Designing a nanobody against a Dyella lysozyme inhibitor domain protein

Target, a C-type lysozyme inhibitor domain-containing protein from Dyella: MRIVLLILPMLAGTAAMAETPFLPPVPITDARVVDYRCHAGKSLQVAYYNQRGGQSFARMTVKNEALLFVDTIAASGVKYVAGPYAWWTKGEHGDLYDMTAGPNAAPLIAGCSAMPGK

Starting nanobody (VHH): QVQLVESGGGVVQPGRSLRLSCAASGSISNIAEMGWYRQAPGKQRELVASILEIFNNTNYADSVKGRFTISRDNSKNTMYLQMNSLKPEDTAVYYCYALLFRSSTVPDDNNNNYWGQGTQVTVSS

Structure prediction before any mutation:
């Protein structure tokens, strides 16, 4: 009985190029890092990016995963979304929600206030 | 504050390649974006390529997509532009730029954009 060892040639290696996150080719006009102190001794660091023409992004780590949030329409403040998460800011305050937890669930990270510069 | 030094420009024949480098020094821990603009004689400065700190996300002008590749070596604080299949219309002065994050602890209106002095790229037969 002869066993034929099949050497699989190789991996396609094109997945990264097909699904790379794309920002429009519009310059970033401002960028800012904000440190937040939150309830229950939690903290959150958010990097904000603004493009010419008003599109805004927020970068933060959620559950050990760096995520890029995109701003969206909100009744008040600024709401940023990434997958199941929403970061909702009003002035210097914000809450992080898991939108799959239902409309009455407590925020995943609550009561965040921007740490003052002085 | 931040100094940007371009290198790698020159004169090449059409279809050839060049690699530009941009070395950043100074207060560089807060770079949010780096990239390249170019300016041909009598024309306005235009974006060529950029790379963001976040996920190393890249943007390209339509005129260079598939021919140019931007990359970054964080260990050397150096950004590169690999320019393949060069055409006469790529002839320009190429400027490196950097955008820094503003600090929430320092209230100022200071410019957070920095530019290099430029390097000439000439593509001619």
């Amino acid at each position: 009985m002869r066993i034929v060892l099949l050497i699989l040639p190789m991996l396609a290696g094109t997945a990264a190029m097909a699904e790379t996150p794309f920002l429009p080719p519009v310059p970033i006009t401002d960028a800012r890092v904000v440190d937040y102190r939150c309830h229950a001794g939690k903290s959150l660091q958010v990097a904000y990016y603004n493009q010419r023409g008003g599109q805004s992004f927020a970068r933060m780590t959620v559950k050990n995963e760096a995520l890029l949030f995109v701003d969206t329409i909100a009744a008040s403040g600024v709401k940023y979304v990434a997958g199941p998460y929403a970061w909702w800011t009003k002035g210097e305050h914000g809450d992080l929600y898991d939108m799959t937890a239902g409309p009455n669930a407590a925020p995943l990270i609550a009561g965040c206030s921007a740490m003052p510069g002085k | 504050q931040v100094q940007l030094v371009e290198s790698g420009g020159g004169v090449v024949q059409p279809g050839r390649s060049l690699r530009l480098s941009c070395a950043a020094s100074g207060s560089i821990s807060n770079i949010a974006e780096m990239g390249w603009y170019r300016q041909a004689p009598g024309k306005q400065r235009e974006l060529v390529a950029s790379i963001l700190e976040i996920f190393n996300n890249t943007n390209y002008a339509d005129s260079v997509k598939g021919r140019f590749t931007i990359s970054r070596d964080n260990s050397k604080n150096t950004m590169y532009l690999q320019m393949n299949s060069l055409k006469p219309e790529d002839t320009a002065v190429y400027y490196c730029y950097a955008l820094l994050f503003r600090s929430s602890t320092v209230p100022d209106d200071n410019n957070n954009n920095y530019w290099g002095q430029g390097t000439q790229v000439t593509v001619s037969s």

The target site includes a proline-rich loop (Pro21 to Ile28), a strand (Thr29 to Tyr36), further strand residues such as Tyr49 and Arg59, and the C-terminal tail. All structures and binding effects here are computed, not measured. Numbering is sequential along each chain, with no antibody scheme. Each candidate carries mutations in the binder and is compared with the baseline, the best design so far.

1. Problem: The starting design has no reliable pose, so its contacts are unknown. What follows from p.Phe55Gln in CDR2 with p.Arg102Lys in CDR3? Solution: The pair is computed to be unfavorable and is dropped. The candidate also lacks a reliable pose, leaving no contacts to explain the result.

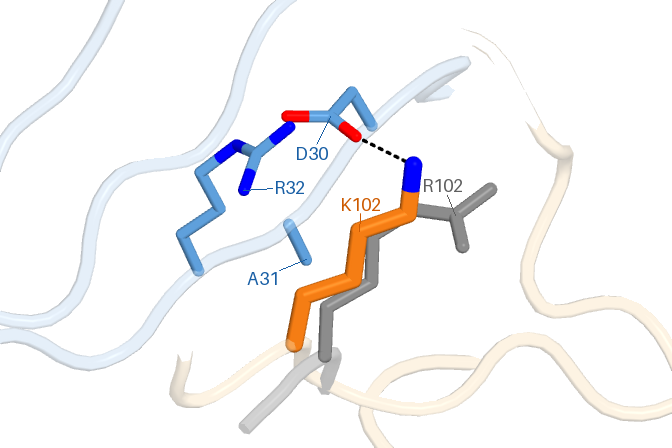
Position 102 carries p.Arg102Lys near target Asp30, Ala31 and Arg32, with the old side chain gray, the new one orange and the target blue. Only one of the repeated predictions is pictured each time, with dashes for its possible hydrogen bonds; a bond that most other predictions lack is treated as absent in the text.

2. Problem: With contacts still unknown, how do p.Glu53Ile, p.Ile54Val and p.Asn57Ser fare in CDR2? Solution: This set is computed to be unfavorable, so the starting design stays. It removes a charge and shortens two side chains, but the pose remains too uncertain to suggest a cause.

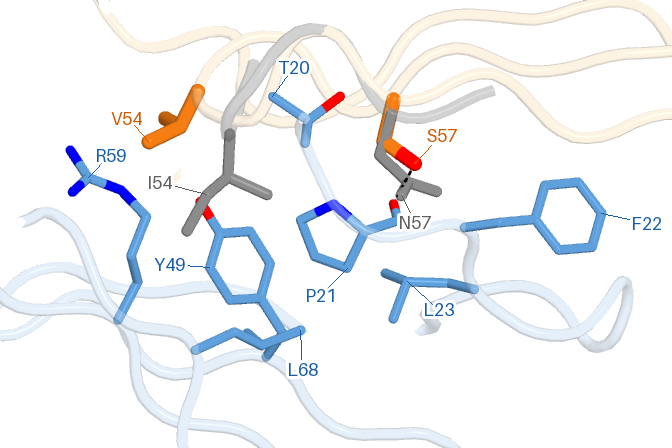
Mutations p.Ile54Val and p.Asn57Ser appear with target Phe22, Leu23, Tyr49 and Arg59.

3. Problem: Val106 in CDR3 has no established partner. What does p.Val106Thr do? Solution: It is computed to be favorable and becomes the baseline. A credible pose emerges, with the Thr106 backbone hydrogen-bonding to target Arg32. Replacing a methyl with a hydroxyl may suit these polar surroundings, though a backbone bond does not itself explain the preference.

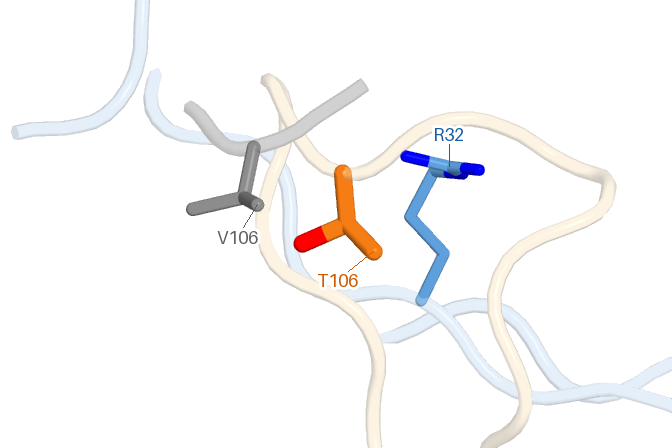
Mutation p.Val106Thr is shown beside target Arg32.

4. Problem: In CDR1, Ala32 grazes target Ala31 and Tyr49, and Glu33 grazes target Ile28. What is the effect of p.Ala32Trp with p.Glu33Phe? Solution: The candidate is computed to be strongly unfavorable and is discarded. No dependable pose survives. Two large rings may crowd this region, although either could be responsible.

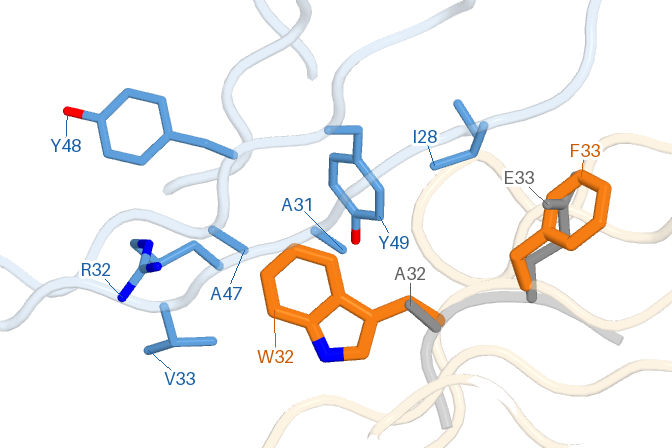
Mutations p.Ala32Trp and p.Glu33Phe are overlaid on the baseline pose near target Ile28, Ala31 and Tyr49.

5. Problem: Asn57 in CDR2 rests on target Leu23. In CDR3, Leu100 brushes target Ala31, while Phe101 packs against target Ala31, Arg32, Val33, Ala47 and Tyr49. How do p.Asn57Trp, p.Leu100Met and p.Phe101Val fare? Solution: Together they are computed to be strongly unfavorable, and the baseline stands. The pose becomes uncertain. Valine probably cannot fill the ring's space, but the other mutations may contribute.

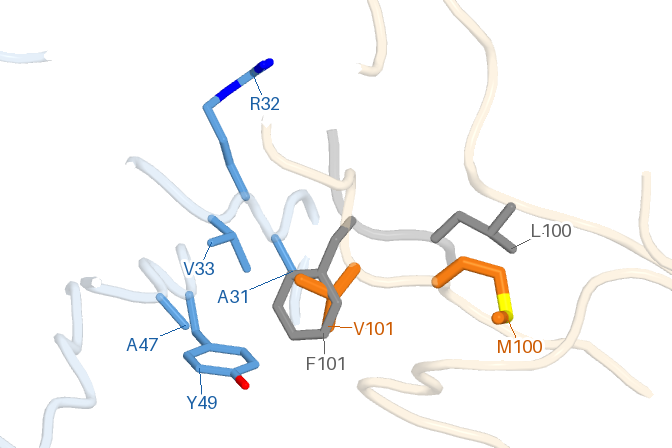
Mutations p.Phe101Val and p.Leu100Met appear with target Ala31, Val33, Ala47 and Tyr49.

6. Problem: Ser104 in CDR3 pairs backbones with target Val33, packs on Val34 and hydrogen-bonds to the target's Met115 and Gly117 backbone. What does p.Ser104Asn change? Solution: The mutation is computed to be neutral and is not kept. Asparagine preserves these contacts and adds packing on target Pro116, so either small polar residue seems to serve in this setting.

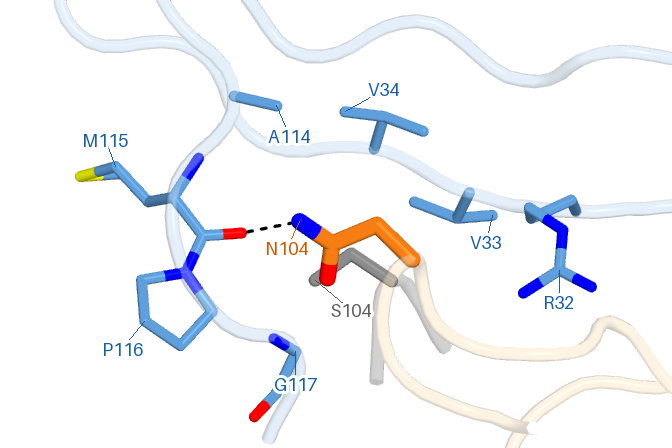
Mutation p.Ser104Asn is drawn with target Val33, Val34 and Met115 to Gly117.

7. Problem: Thr105 in CDR3 lies against target Pro116 and Gly117. How does p.Thr105Phe compare? Solution: Phenylalanine is computed to be favorable and is carried forward. It packs on target Glu92, Ala114, Met115 and Pro116, probably burying more surface than threonine can. The binder's Ser104 gains a backbone hydrogen bond to target Arg32, while its Asn57 leaves target Leu23.

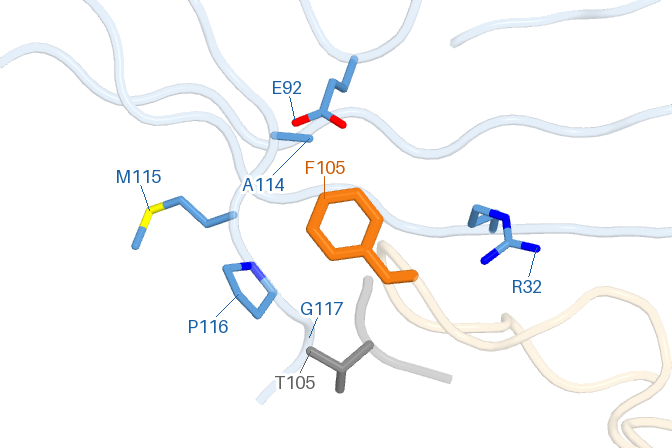
Mutation p.Thr105Phe appears with target Glu92, Ala114, Met115 and Pro116.

8. Problem: In CDR2, Ser50 has no consistent partner, and Ile54 packs on target Tyr49, Arg59 and Leu68. What follows from p.Ser50Gln with p.Ile54Val? Solution: The pair is computed to be unfavorable and is set aside. Gln50 only skims target Pro25 and Val26. Val54 keeps target Tyr49 and Leu68 but trades Arg59 packing for a backbone hydrogen bond. Other contacts shift, including binder Leu52 leaving target Ile28, so poorer CDR2 packing may outweigh the gains.

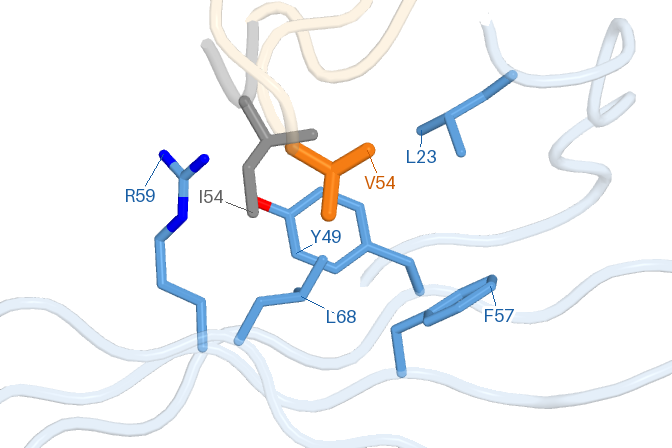
Mutation p.Ile54Val is shown with target Tyr49, Arg59 and Leu68.

9. Problem: Phe55 touches target Leu68, Phe101 covers the target patch around Val33 and Tyr49, and Ser104 bonds to the target's strand and tail. How do p.Phe55Gln, p.Phe101Val and p.Ser104Asn fare? Solution: Computed to be strongly unfavorable, the combination is rejected and has no trustworthy pose. It shares Val101 with candidate 5, which casts suspicion on losing that ring without isolating it.

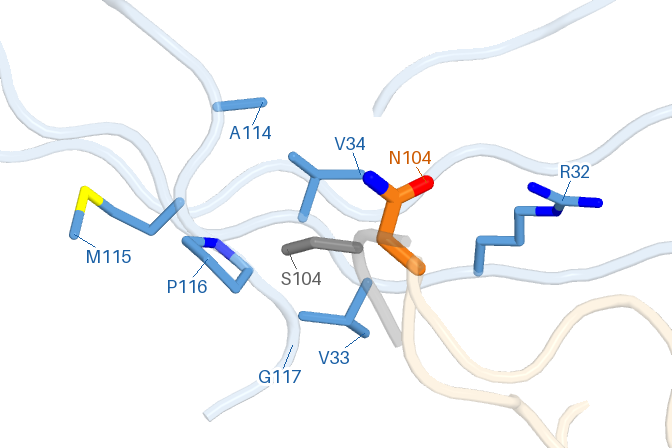
Mutation p.Ser104Asn appears among target Arg32 to Val34 and Ala114 to Gly117.

10. Problem: Ser104 hydrogen-bonds to target Arg32, Val33, Asp35 and Met115, and Phe105 covers target Glu92 and Ala114 to Pro116. What results from p.Ser104Arg with p.Phe105Thr? Solution: The change is computed to be unfavorable and is not adopted. Arg104 forms a salt bridge with target Glu92 but loses the Asp35 bond, and Thr105 makes only glancing contacts. Given candidate 7, the missing ring probably accounts for some of the cost.

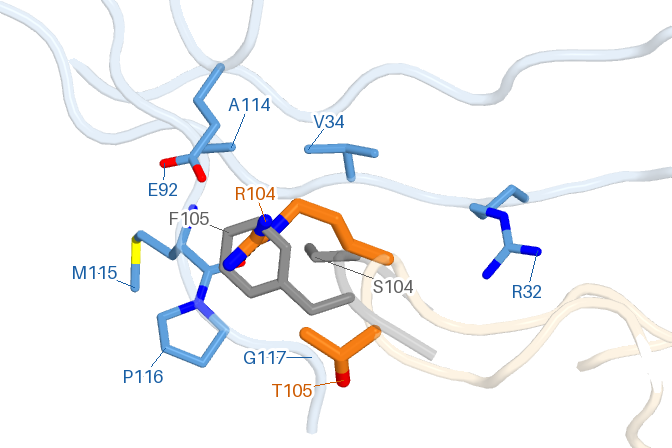
Mutations p.Ser104Arg and p.Phe105Thr are drawn with target Glu92 and Ala114 to Gly117.

11. Problem: In CDR2, Leu52 sits on target Ile28, and Ile54 on target Tyr49, Arg59 and Leu68. What do p.Leu52Arg and p.Ile54Gln do? Solution: They are computed to be strongly unfavorable, leaving the baseline in place. The pose is no longer reliable. Polar groups likely suit this largely hydrophobic surface poorly, though the two effects cannot be separated.

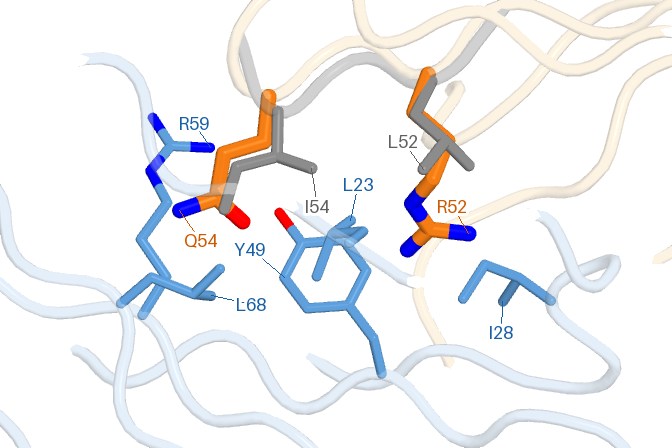
Mutations p.Leu52Arg and p.Ile54Gln are overlaid on the baseline pose near target Ile28, Tyr49, Arg59 and Leu68.

12. Problem: In CDR2, Phe55 contacts target Leu68, and Asn59 contacts target Pro25. How does p.Phe55Gln fare with p.Asn59Trp? Solution: This pair is computed to be favorable and joins the baseline. Gln55 moves to target Thr20, Trp59 spans target Pro25, Val26 and Pro27, and binder Glu33 now packs on target Ile28 and hydrogen-bonds to its backbone. Aromatic rings stack well on prolines, making tryptophan a plausible contributor, but neither mutation is tested alone.

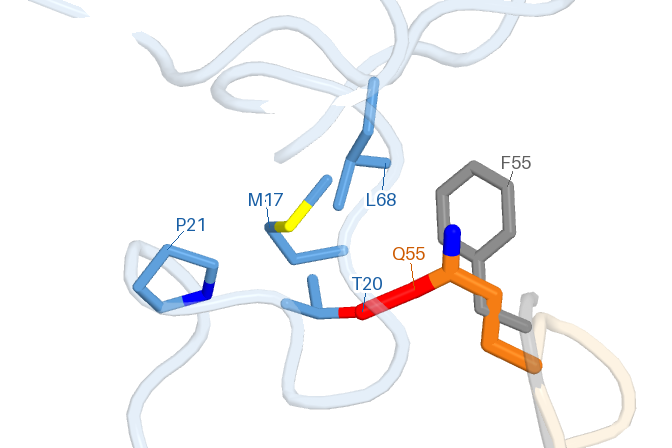
Mutation p.Phe55Gln appears with target Met17, Thr20, Pro21 and Leu68.

13. Problem: Asn112 in CDR3 hydrogen-bonds to target Asp30. What is the effect of p.Asn112Trp? Solution: On its own, it is computed to be strongly unfavorable and is discarded. No convincing pose remains. The bulky indole probably fits badly where a compact amide meets the carboxylate.

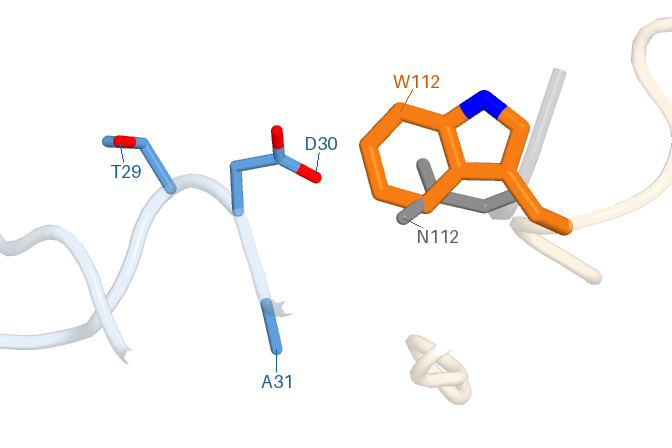
Mutation p.Asn112Trp is overlaid on the baseline pose beside target Thr29, Asp30 and Ala31.

14. Problem: Ser104 bonds to target Arg32, Val33, Asp35 and Met115 and packs on Val34 and Pro116. How does p.Ser104Asn fare on this baseline? Solution: Here it is computed to be unfavorable, so serine stays. Asparagine loses the bonds to target Arg32 and Asp35 and the Pro116 packing. Its neutral showing in candidate 6 suggests that its fit depends on the surrounding residues.

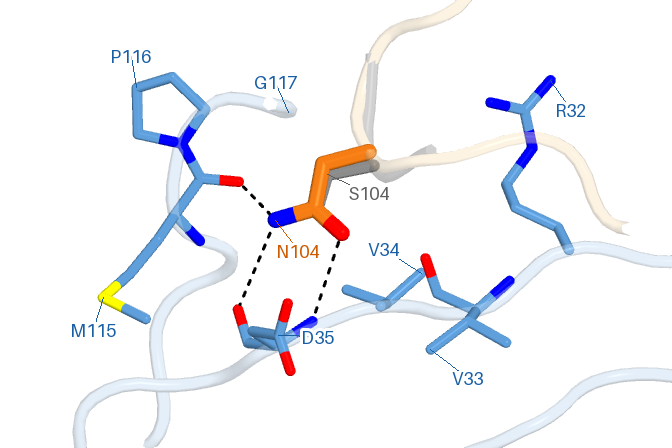
Mutation p.Ser104Asn is shown with target Arg32 to Asp35, Met115 and Pro116.

15. Problem: Glu33 in CDR1 bonds to the target's Ile28 backbone. In CDR3, Leu99 packs on target Ile28 and Asp30, and the Ser103 backbone bonds to target Arg32. What follows from p.Glu33Asp, p.Leu99Gly and p.Ser103Gly? Solution: The trio is computed to be strongly unfavorable and is dropped. Its pose is uncertain. Shorter reach, lost packing and a floppier loop could each contribute.

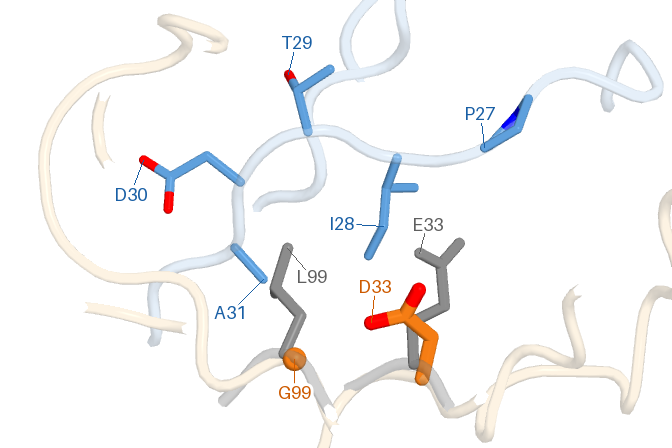
Mutations p.Glu33Asp and p.Leu99Gly are overlaid on the baseline pose near target Pro27 to Ala31.

16. Problem: Glu53 in CDR2 hydrogen-bonds to target Tyr49 and forms a salt bridge with target Arg59. Ser103 and Ser104 bond along the target's strand. How do p.Glu53Val, p.Ser103Arg and p.Ser104Asn fare? Solution: The set is computed to be favorable and becomes the baseline. Val53 has no lasting contact, but Arg103 forms a salt bridge with target Asp35 and packs on Val33 and Lys118. Asn104 bonds to target Arg32, Val33, Asp35 and Pro116. Binder Leu52 and Gln55 gain target Leu23, while Phe105 shifts from Met115 and Pro116 toward Arg32. The new charge pair may drive the gain, though no candidate isolates it.

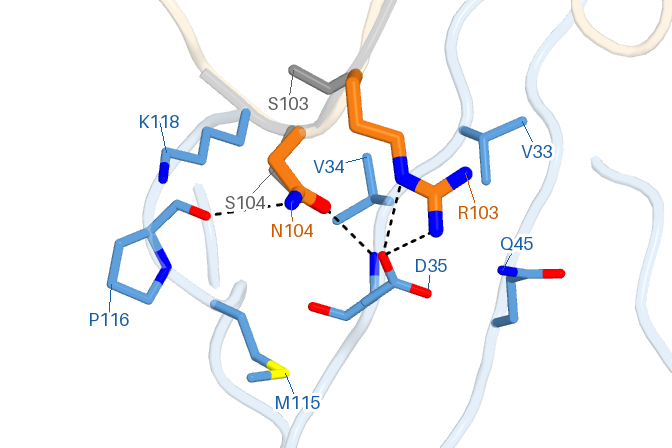
Mutations p.Ser104Asn and p.Ser103Arg appear with target Val33, Asp35, Pro116 and Lys118.

17. Problem: Arg102 in CDR3 pairs backbones with target Ala31 and Val33 and forms a salt bridge with Asp30, but lies near the like-charged target Arg32. What does p.Arg102Phe do? Solution: The swap is computed to be unfavorable, and arginine is retained. Phenylalanine keeps the backbone pairing and packing, but the salt bridge disappears, as does binder Asn112's bond to target Asp30. Engaging that aspartate apparently matters more than relieving the repulsion.

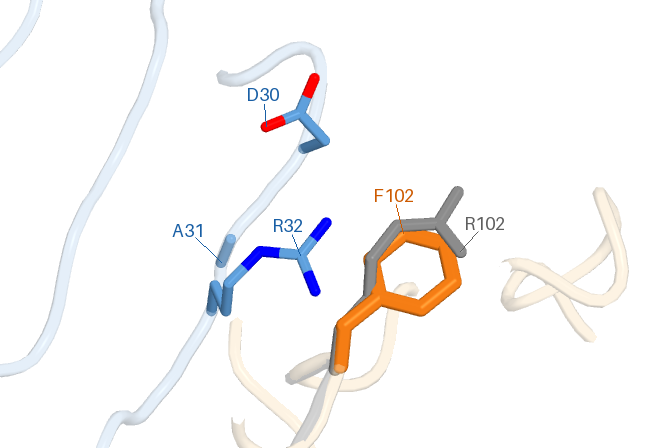
Mutation p.Arg102Phe is drawn with target Asp30, Ala31 and Arg32.

18. Problem: Leu100 lightly touches target Ala31, and Arg103 meets target Val33, Asp35 and Lys118. What results from p.Leu100Pro with p.Arg103Lys? Solution: The pair is computed to be strongly unfavorable and is rejected. The pose cannot be trusted. Proline may distort CDR3 just before it pairs with the target's strand, or lysine may fail to reproduce arginine's contacts despite keeping the charge.

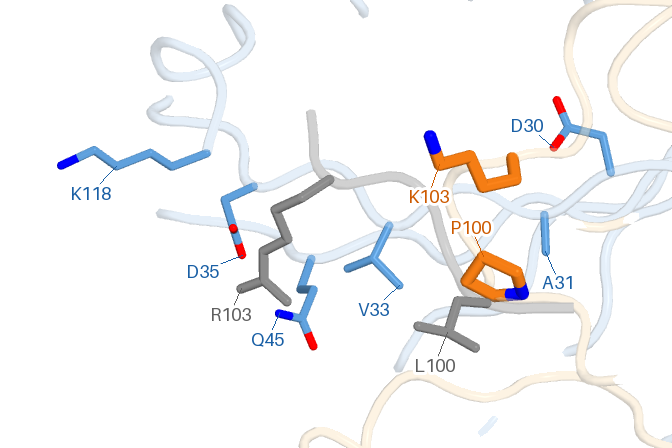
Mutations p.Leu100Pro and p.Arg103Lys are overlaid on the baseline pose near target Ala31, Val33, Asp35 and Lys118.

The best design overall is candidate 16, which carries p.Glu53Val, p.Phe55Gln, p.Asn59Trp, p.Ser103Arg, p.Ser104Asn, p.Thr105Phe and p.Val106Thr. It is computed to be far more favorable than the start, with a confidently predicted interface.

Final nanobody: QVQLVESGGGVVQPGRSLRLSCAASGSISNIAEMGWYRQAPGKQRELVASILVIQNNTWYADSVKGRFTISRDNSKNTMYLQMNSLKPEDTAVYYCYALLFRRNFTPDDNNNNYWGQGTQVTVSS

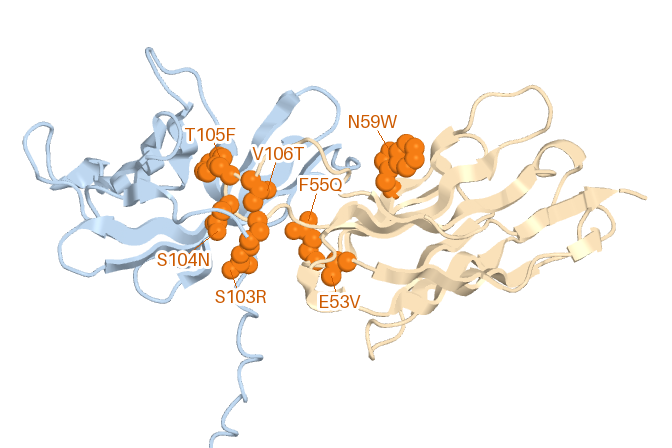
The whole final complex shows the target in pale blue, the binder in pale orange and side chains that differ from the start as orange spheres.

Against this target, the predictions favor a CDR3 that pairs its backbone with target Ala31 and Val33 through binder positions 102 and 104. Arg102 and Asn112 engage target Asp30, Arg103 meets target Asp35, and Asp108 meets target Arg32. Phenylalanines at binder positions 101 and 105 supply packing, threonine is preferred to valine at 106, and the choice between serine and asparagine at 104 depends on context. Elsewhere, the favored design places binder Glu33, Leu52 and Leu99 against target Ile28, Ile54 against target Arg59, Gln55 against target Leu23, and Trp59 against target Pro27.

The predictions most clearly disfavor tryptophan at binder position 112 and replacing Arg102 with phenylalanine. On the less certain evidence of combined mutations, they also argue against shrinking Phe101, placing polar residues at 52 and 54, putting large rings at 32 and 33, and introducing glycine or proline into CDR3.